# An antibody Fv against a Bacillota eL8/eL30/eS12/Gadd45 domain protein

The starting design is an antibody Fv modelled against a ribosomal protein eL8/eL30/eS12/Gadd45 domain-containing protein from Bacillota. All structures and binding outcomes here are computed predictions, not measurements.

Target: MTHCARSLQPIMNSKLNSAIGFAMKAGKLVSGDFSVEKTVRARKAKLALIDSEASDNTKDKYRSMCENAGIALIEVEELGRWIGKPGRMIAAATDEQFTTMIKRASAQE

Starting design: VH: QVQLQESGPGLVKPSETLSLTCTVSGFSISNGPHHWVRQAPGKGLEWLGVIYGSGRTRYNTPFTSRLTISVDTSKNQFSLKLSSVTAADTAVYYCARSPLGALDHWGQGTLVTVSS VL: EIVLTQSPDFQSVTPKEKVTITCRASQSVGTGLHWYQQKPDQSPKLLIKHASTLVSGIPSRFSGSGSGTDFTLTINSLEAEDAATYYCQQHRNKRYTFGQGTKLEIK

A model of the two together, with the target as the first chain:
Amino acid sequence: MTHCARSLQPIMNSKLNSAIGFAMKAGKLVSGDFSVEKTVRARKAKLALIDSEASDNTKDKYRSMCENAGIALIEVEELGRWIGKPGRMIAAATDEQFTTMIKRASAQE
Amino acid sequence: QVQLQESGPGLVKPSETLSLTCTVSGFSISNGPHHWVRQAPGKGLEWLGVIYGSGRTRYNTPFTSRLTISVDTSKNQFSLKLSSVTAADTAVYYCARSPLGALDHWGQGTLVTVSS
Amino acid sequence: EIVLTQSPDFQSVTPKEKVTITCRASQSVGTGLHWYQQKPDQSPKLLIKHASTLVSGIPSRFSGSGSGTDFTLTINSLEAEDAATYYCQQHRNKRYTFGQGTKLEIK
Repeated sequence: MTHCARSLQPIMNSKLNSAIGFAMKAGKLVSGDFSVEKTVRARKAKLALIDSEASDNTKDKYRSMCENAGIALIEVEELGRWIGKPGRMIAAATDEQFTTMIKRASAQE
Repeated sequence: QVQLQESGPGLVKPSETLSLTCTVSGFSISNGPHHWVRQAPGKGLEWLGVIYGSGRTRYNTPFTSRLTISVDTSKNQFSLKLSSVTAADTAVYYCARSPLGALDHWGQGTLVTVSS
Repeated sequence: EIVLTQSPDFQSVTPKEKVTITCRASQSVGTGLHWYQQKPDQSPKLLIKHASTLVSGIPSRFSGSGSGTDFTLTINSLEAEDAATYYCQQHRNKRYTFGQGTKLEIK
């Protein structure tokens, strides 16, 4: 049993999680180490999202990469769940409107 | 805009349980880790533990048998219970948050004195 | 457990001098090391995050450097208001530790 669906916590940050899910459904998020790194290095990423459970080395990598690219890196709990891709630890938004929505949701919850 | 505020009794009797609550505003406690840190008078900072929005916790090793940190997401609060206290537990207790590992917002701290 | 050892424990300094405080980690922490200033009867204040990133609103006379196990906080041209206790902190493996602190006083 690798993905326990123990008592669902209420959607505790529904605005942020909804914004992330909506951006994914709209095709405005890329996810996974290869895709995100490529997108950030190509200067197409406007924002990055990293899972709280990502390894320290992964967090260090993307923090440095985002700092160099001048984009924000936001820590998110259960990122893979909200984008519908279990196990994904990193995502990037490529659209300015969704970036603004996600930033606003992360600050005002 | 982000603010954290500790509350709870300032005096606790030996052997009893120290109980504190941190109320968070301007940020959802579901969006990252929150901490309890203490400082005995004249001493350095001591990390007690962290809680995530999921309710998952990590405790500093000396406290694993006495410390419970919990979250109430409906009130945007998290709490600390430290059982079987002694005079060595007299300290200023801080709550804080740590996006990406740095404790960027701290409460003002509350002194808890353990005395008969 | 990762132990952070600061040096010196205490330093009495003259205004306008350059001050260097070190933090050595018992194991590599990458760049996951942060610096705090604490003045008497106040909460700690984050100065430098991730080894070298100056926090918005912190004077530019503060800087940080290092990676792995050896880290330095530098105060260029010390001001009287910088008298405080300074702490380093790391967060590897979701276990947070602080250095023992470095107290700076004005001569």

HC and LC mark the binder's heavy and light chains, and numbering is sequential along each chain.

In CDR-H3, HC Leu100 rests on a target strand at Leu73 and Glu75. CDR-H1 and CDR-H2 offer backbone hydrogen bonds to target Glu77, while HC Arg56 pairs with target Glu53. The light chain meets a helix bearing target Asp56, Asp60 and Arg63.

## The central strand and its flanks

The first design combines HC Leu100Asn + LC Thr53Tyr. Besides its side-chain contacts, the leucine makes a backbone hydrogen bond to target Glu75, and the CDR-L2 threonine hydrogen-bonds to target Glu67. Once both substitutions are made, the binder is predicted to grip far more loosely than the starting design. No reliable placement emerges. Losing a hydrophobic contact with the strand is a plausible cause, but the two substitutions cannot be separated.

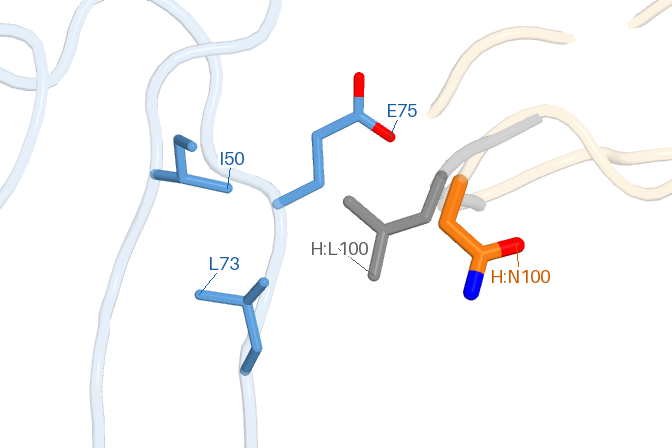
HC Leu100Asn overlaid on the starting complex near target Ile50, Leu73 and Glu75, with the old side chain gray, the new one orange and target residues blue. In every panel, a dashed line is a polar contact in that particular model; the text follows the consensus of the predictions, so the two can differ.

HC Arg56Trp replaces the CDR-H2 arginine that forms a salt bridge with target Glu53. Once it is made, the modelled interaction is severely undermined. The binder finds no dependable position, which suggests that a bulky, neutral ring cannot stand in for a positive charge beside this acidic loop.

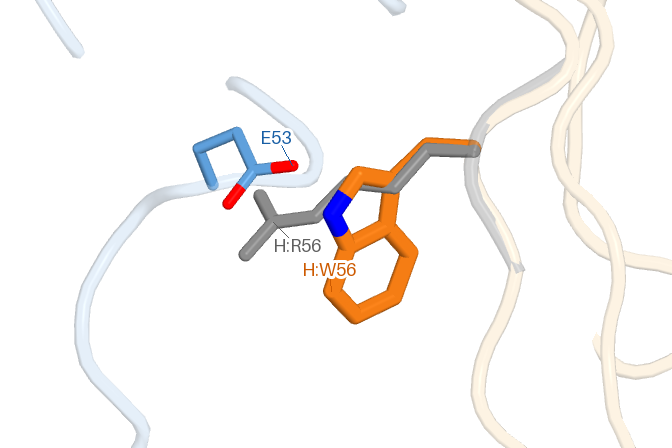
HC Arg56Trp overlaid on the starting complex beside target Glu53.

HC Ser98Asn enlarges a CDR-H3 residue that only grazes target Glu75. This variant's predicted affinity is far lower than the starting design's. The asparagine remains marginal to the interface, and HC Ser54 loses its backbone hydrogen bond to target Glu77. These small differences do not explain so large a drop.

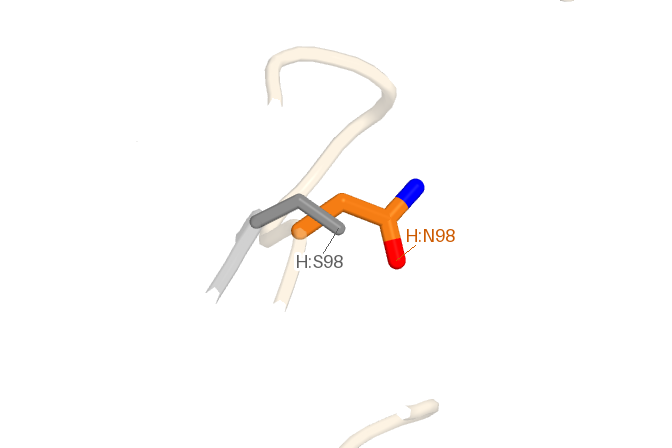
HC Ser98Asn, with no target residue near enough to be drawn.

Next door, HC Pro99Ser replaces a proline that also just brushes target Glu75. Carrying it, the binder is expected to attach more firmly, and this becomes the working design. The serine adds little contact itself, but the binder shifts: HC Asn31 hydrogen-bonds to target Ser14, and HC Pro33 settles against target Glu75. HC Ser28 stops leaning on target Glu109, and the HC Ser54 bond is lost here too. Releasing proline's backbone constraint may let the neighboring loops seat better.

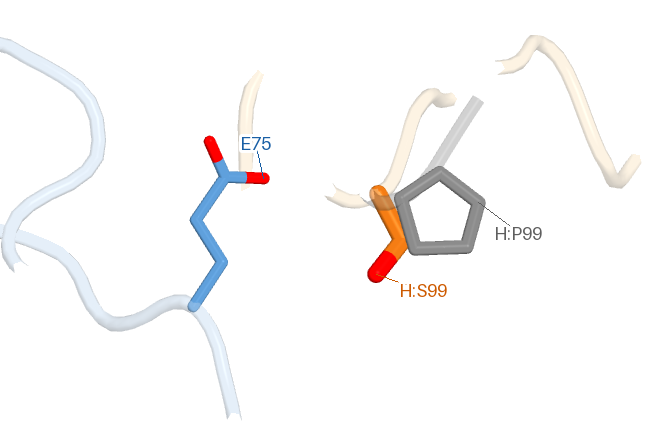
HC Pro99Ser beside target Glu75.

HC Leu100Ile changes the branching of the side chain lying on target Leu73 and Glu75. Applied to the working design, it is predicted to be about neutral for binding, and it is not kept. Isoleucine lies against target Ile50 and Leu73 and retains the backbone bond to Glu75, while LC Thr53 regains a hydrogen bond to target Glu67. This hydrophobic patch appears to accept either aliphatic shape.

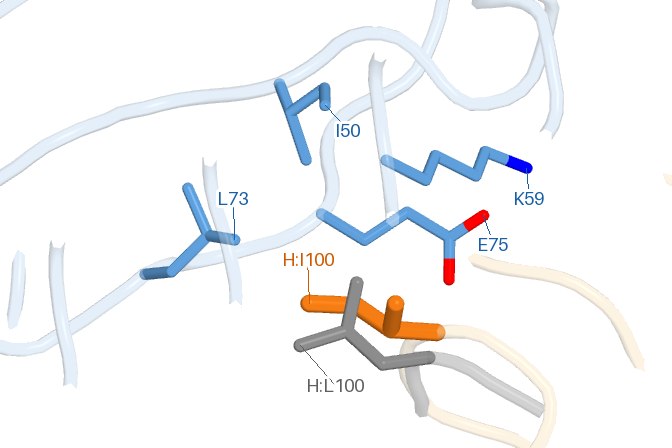
HC Leu100Ile among target Ile50, Lys59, Leu73 and Glu75.

## The acidic helix and adjoining loops

HC Ser30Gly + LC Arg92Lys alters both chains. The CDR-H1 serine skims target Ile11, Met12 and Glu77, whereas the CDR-L3 arginine lies along target Asp56 and forms a salt bridge with Asp60. With both made, the binder is predicted to grip more loosely than the working design. Glycine stays peripheral, and lysine hardly reaches Asp56 and makes no bridge. Charge alone may be insufficient without arginine's reach and broad tip, though added flexibility from glycine could also contribute.

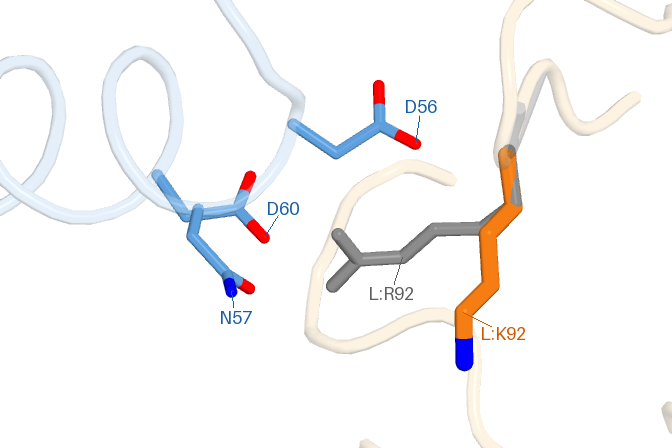
LC Arg92Lys near target Asp56, Asn57 and Asp60.

HC Tyr52Asp replaces the CDR-H2 ring resting on target Ser52 and Glu53. Once it is made, the computed interaction is weakened. The aspartate contacts target Glu77, bringing its negative charge close to both that residue and Glu53. The binder shifts, with HC Thr73 meeting target Met12 and HC Pro33 leaving target Glu75. Repulsion and the loss of aromatic surface are likely reasons.

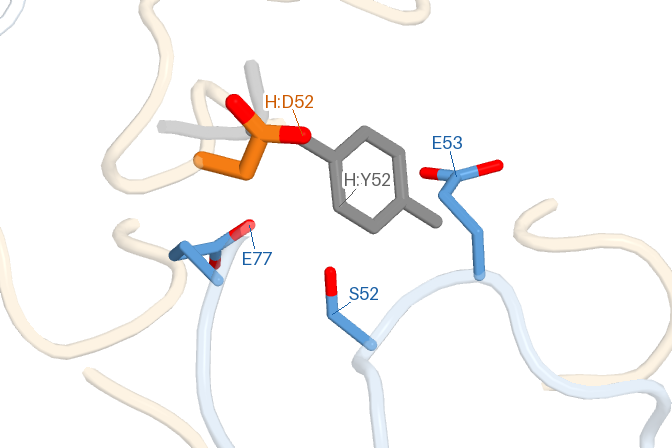
HC Tyr52Asp with target Ser52, Glu53 and Glu77.

## CDR-H1 and CDR-H2 around target Glu77

HC Gly32Asn adds a side chain where CDR-H1 makes only faint contact with target Glu77. Predicted affinity is similar to that of the working design, which stays unchanged. The asparagine merely brushes target Glu75 and Glu77, and LC Arg92 gains a salt bridge with target Asp56. There seems to be room for a small amide, but little for it to do.

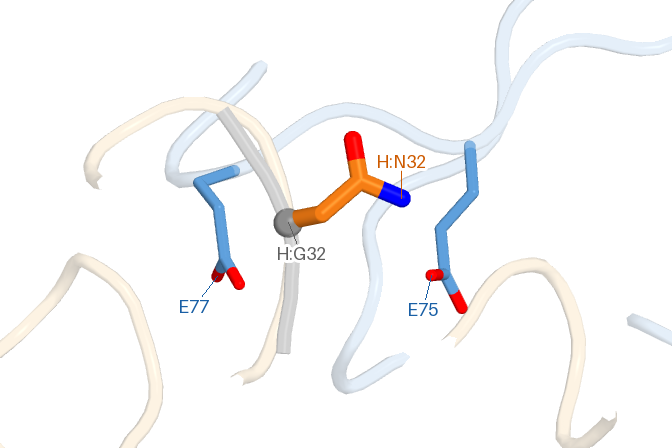
HC Gly32Asn near target Glu75 and Glu77.

HC Asn31Leu replaces the residue that hydrogen-bonds to target Ser14 and sits against Leu16. Carrying it, the binder is expected to attach less firmly. The leucine contacts target Asn13 and Leu16, but the bond to Ser14 is gone. Nonpolar contact apparently does not make up for that polar link.

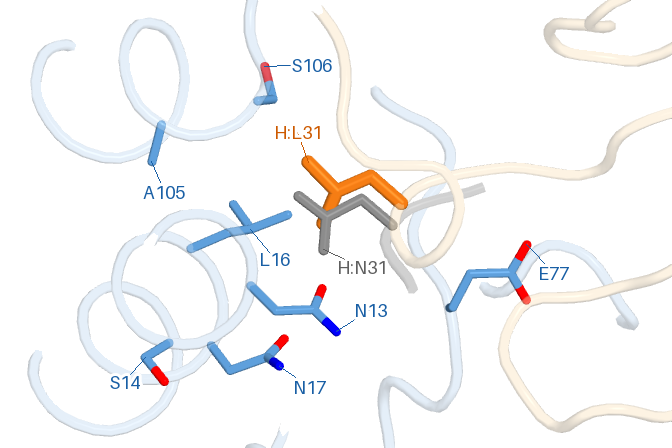
HC Asn31Leu among target residues including Asn13, Ser14, Leu16 and Glu77.

The next design is HC Gly32Leu + HC Tyr52Phe + HC Gly53Ser. HC Gly32 grazes target Glu77, HC Tyr52 covers target Ser52 and Glu53, and the HC Gly53 backbone hydrogen-bonds to target Glu77. Together the substitutions are predicted to be highly detrimental to binding. No trustworthy arrangement results. Replacing two glycines near the same glutamate could crowd the loops, but no single substitution can be blamed.

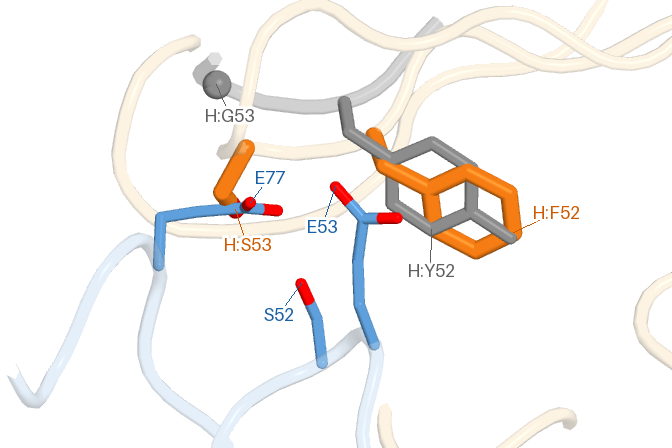
HC Gly53Ser and HC Tyr52Phe overlaid on the earlier complex near target Ser52, Glu53 and Glu77.

HC Gly26Lys + HC Gly53Ser replaces a CDR-H1 glycine at the fringe of target Gln108 and, again, the glycine bonded to target Glu77. Once both are made, the binder is predicted to grip more tightly, and both enter the working design. The serine keeps the backbone bond, nestles against Glu77 and adds a hydrogen bond to target Glu78. The lysine has no lasting contact. A small hydroxyl donor suits these carboxylates and is the likelier contributor, although extra positive charge may also help near an acidic surface.

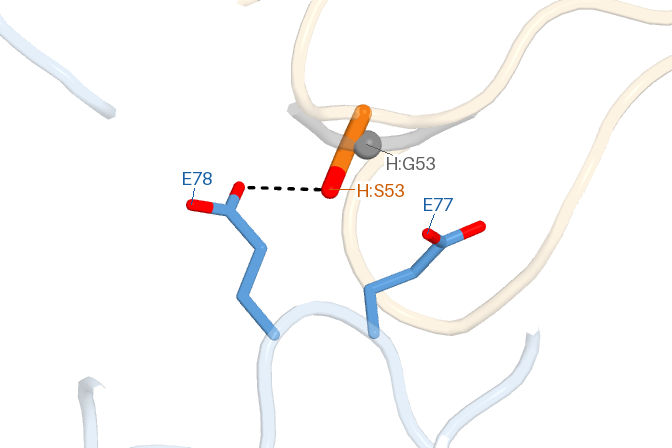
HC Gly53Ser with target Glu77 and Glu78.

In HC Gly32Leu + HC Tyr52Phe + HC Thr57Ala, the outgoing glycine skims target Glu77, the tyrosine spans target Ser52, Glu53 and Glu77, and the CDR-H2 threonine has no steady partner. With these made, the modelled interaction is greatly undermined. The binder shifts, leucine meets target Glu75, and phenylalanine keeps Ser52 and Glu53 but loses Glu77. Alanine stays clear of the target. Either the leucine's bulk or the missing tyrosine hydroxyl could matter, but neither is isolated here.

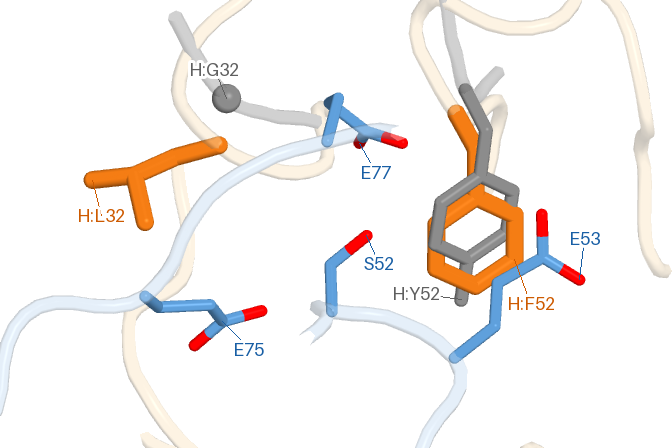
HC Tyr52Phe and HC Gly32Leu with target Ser52, Glu53, Glu75 and Glu77.

## The CDR-H2 rim and the surface near target Glu75

HC Arg58Tyr changes a CDR-H2 residue with no persistent target contact. Its predicted affinity is similar to the working design's, and it is not adopted. The tyrosine just reaches target Glu53, while LC Lys94 stops resting on that glutamate and comes near the like-charged target Lys59. This peripheral position seems to tolerate either side chain.

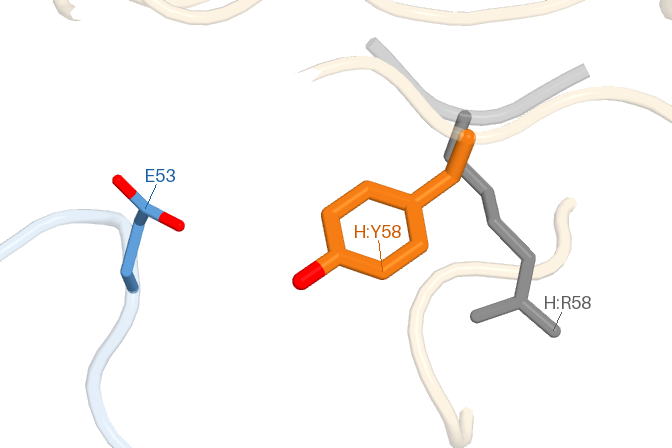
HC Arg58Tyr beside target Glu53.

HC Gly32Leu now comes alone, replacing the glycine that lightly touches target Glu77. Carrying it, the binder is expected to attach far less firmly. It has no reliable placement, suggesting that the surrounding loops, as they stand, cannot accommodate leucine. This substitution may therefore also have burdened the earlier combinations containing it.

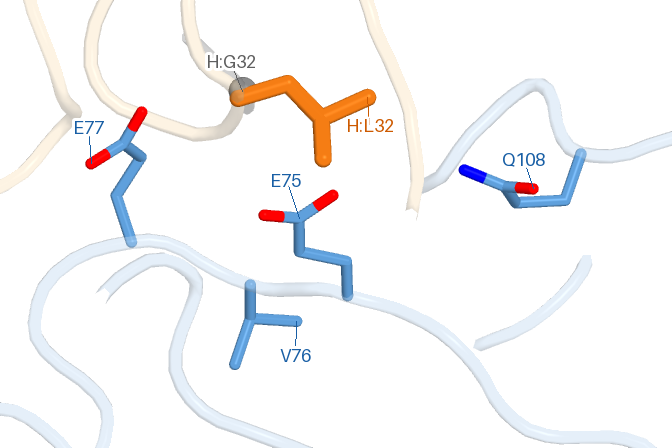
HC Gly32Leu overlaid on the earlier complex near target Glu75, Val76, Glu77 and Gln108.

HC Gly32Leu + HC Arg58Tyr + LC His91Asp joins the previous two substitutions to one in CDR-L3. The glycine and histidine only graze target Glu77 and Asp56, respectively, and the arginine has no steady contact. Applied together, they are predicted to benefit binding, and all three join the working design. Leucine now fits against target Glu75 and Gln108, and HC Asn31 gains a backbone-to-backbone hydrogen bond with target Glu77. The tyrosine and aspartate scarcely touch target Glu53 and Asp56. HC Pro33 loses its close contact with target Glu75, as does LC Lys94 with target Glu53.

Leucine's effect thus depends on its partners. LC His91Asp, alone or with the tyrosine, may adjust how the loops sit and make room for it, but the contacts do not show how.

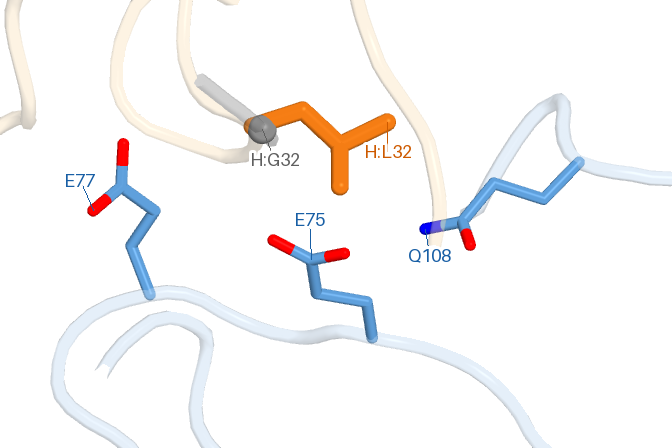
HC Gly32Leu with target Glu75, Glu77 and Gln108.

HC Leu32Asp + HC Tyr59Arg replaces the leucine lying against target Glu75 and Gln108, along with a CDR-H2 tyrosine that has no stable target contact. Once both are made, the predicted interaction is severely undermined. The binder docks differently, with the aspartate forming a salt bridge to target Lys103 and the arginine unengaged. Repulsion from target Glu75 and Glu77 plausibly disfavors the earlier arrangement, though the arginine's role is not separated out.

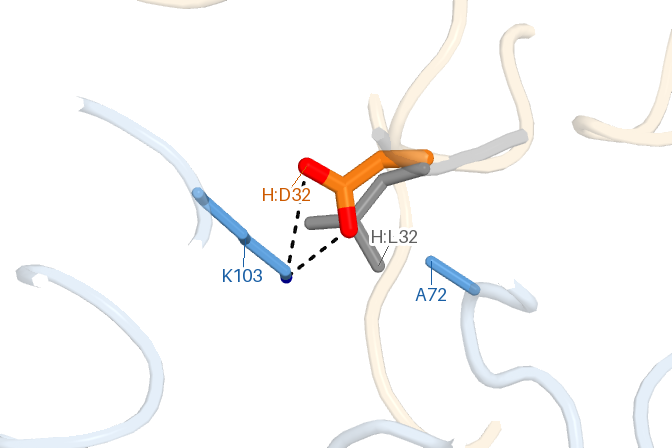
HC Leu32Asp near target Ala72 and Lys103, with the earlier binder overlaid on the variant's complex.

HC Leu32Tyr puts an aromatic ring in place of the same leucine at target Glu75 and Gln108. Predicted affinity is lower than the working design's, so leucine stays. Tyrosine makes only glancing contact with target Glu77, Ser106 and Glu109. HC Asn31 loses its backbone bond to target Glu77, although LC Lys94 gains a hydrogen bond to the backbone of target Ala54. The ring probably fits poorly in the space leucine fills.

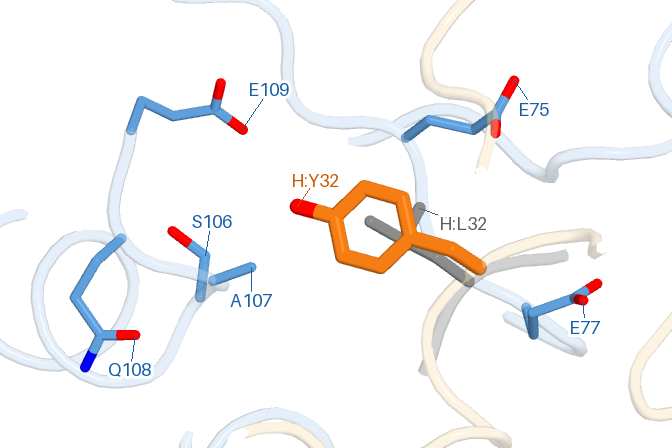
HC Leu32Tyr among target Glu75, Glu77, Ser106, Ala107, Gln108 and Glu109.

## The whole interface

The best design overall carries HC Gly26Lys + HC Gly32Leu + HC Gly53Ser + HC Arg58Tyr + HC Pro99Ser + LC His91Asp. It is predicted to bind far better than the starting design, and its interface is modelled with confidence.

Final design: VH: QVQLQESGPGLVKPSETLSLTCTVSKFSISNLPHHWVRQAPGKGLEWLGVIYSSGRTYYNTPFTSRLTISVDTSKNQFSLKLSSVTAADTAVYYCARSSLGALDHWGQGTLVTVSS VL: EIVLTQSPDFQSVTPKEKVTITCRASQSVGTGLHWYQQKPDQSPKLLIKHASTLVSGIPSRFSGSGSGTDFTLTINSLEAEDAATYYCQQDRNKRYTFGQGTKLEIK

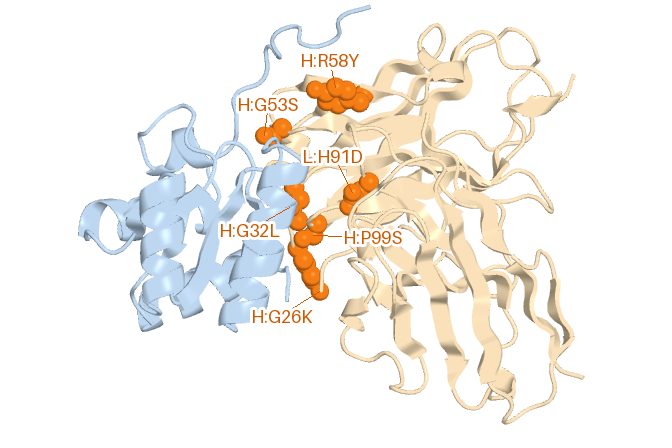
The whole final complex, with the target pale blue, the binder pale orange and side chains that differ from the start as orange spheres.

The predictions favor a binder that lays an aliphatic side chain on the target's strand and meets the surrounding acidic residues with hydrogen-bond donors and positive charges. At HC position 100, leucine or isoleucine covers target Leu73 while the backbone bonds to Glu75. The target's acidic loops favor HC Tyr52 for broad contact, HC Arg56 for pairing with Glu53, and probably HC Ser53 for bonding to Glu78. HC Asn31 supplies polar links to target Ser14 and Glu77. On the helix, LC Arg92 appears to provide the reach needed for target Asp60, while LC Thr31 and LC His50 engage target Arg63.

Near the target's C-terminus, serine is favored over proline at HC position 99, where it ends up hydrogen-bonding to target Gln108. Leucine at HC position 32 is favored only in the design that also has HC Tyr58 and LC Asp91; without them, glycine or asparagine is safer.

The predictions argue against negative charge facing target Glu53, Glu75 or Glu77, against tryptophan at HC position 56 or tyrosine at HC position 32, and against trading HC Asn31 for leucine. They also favor keeping HC Ser98, where asparagine is costly even though the position has almost no contact with the target.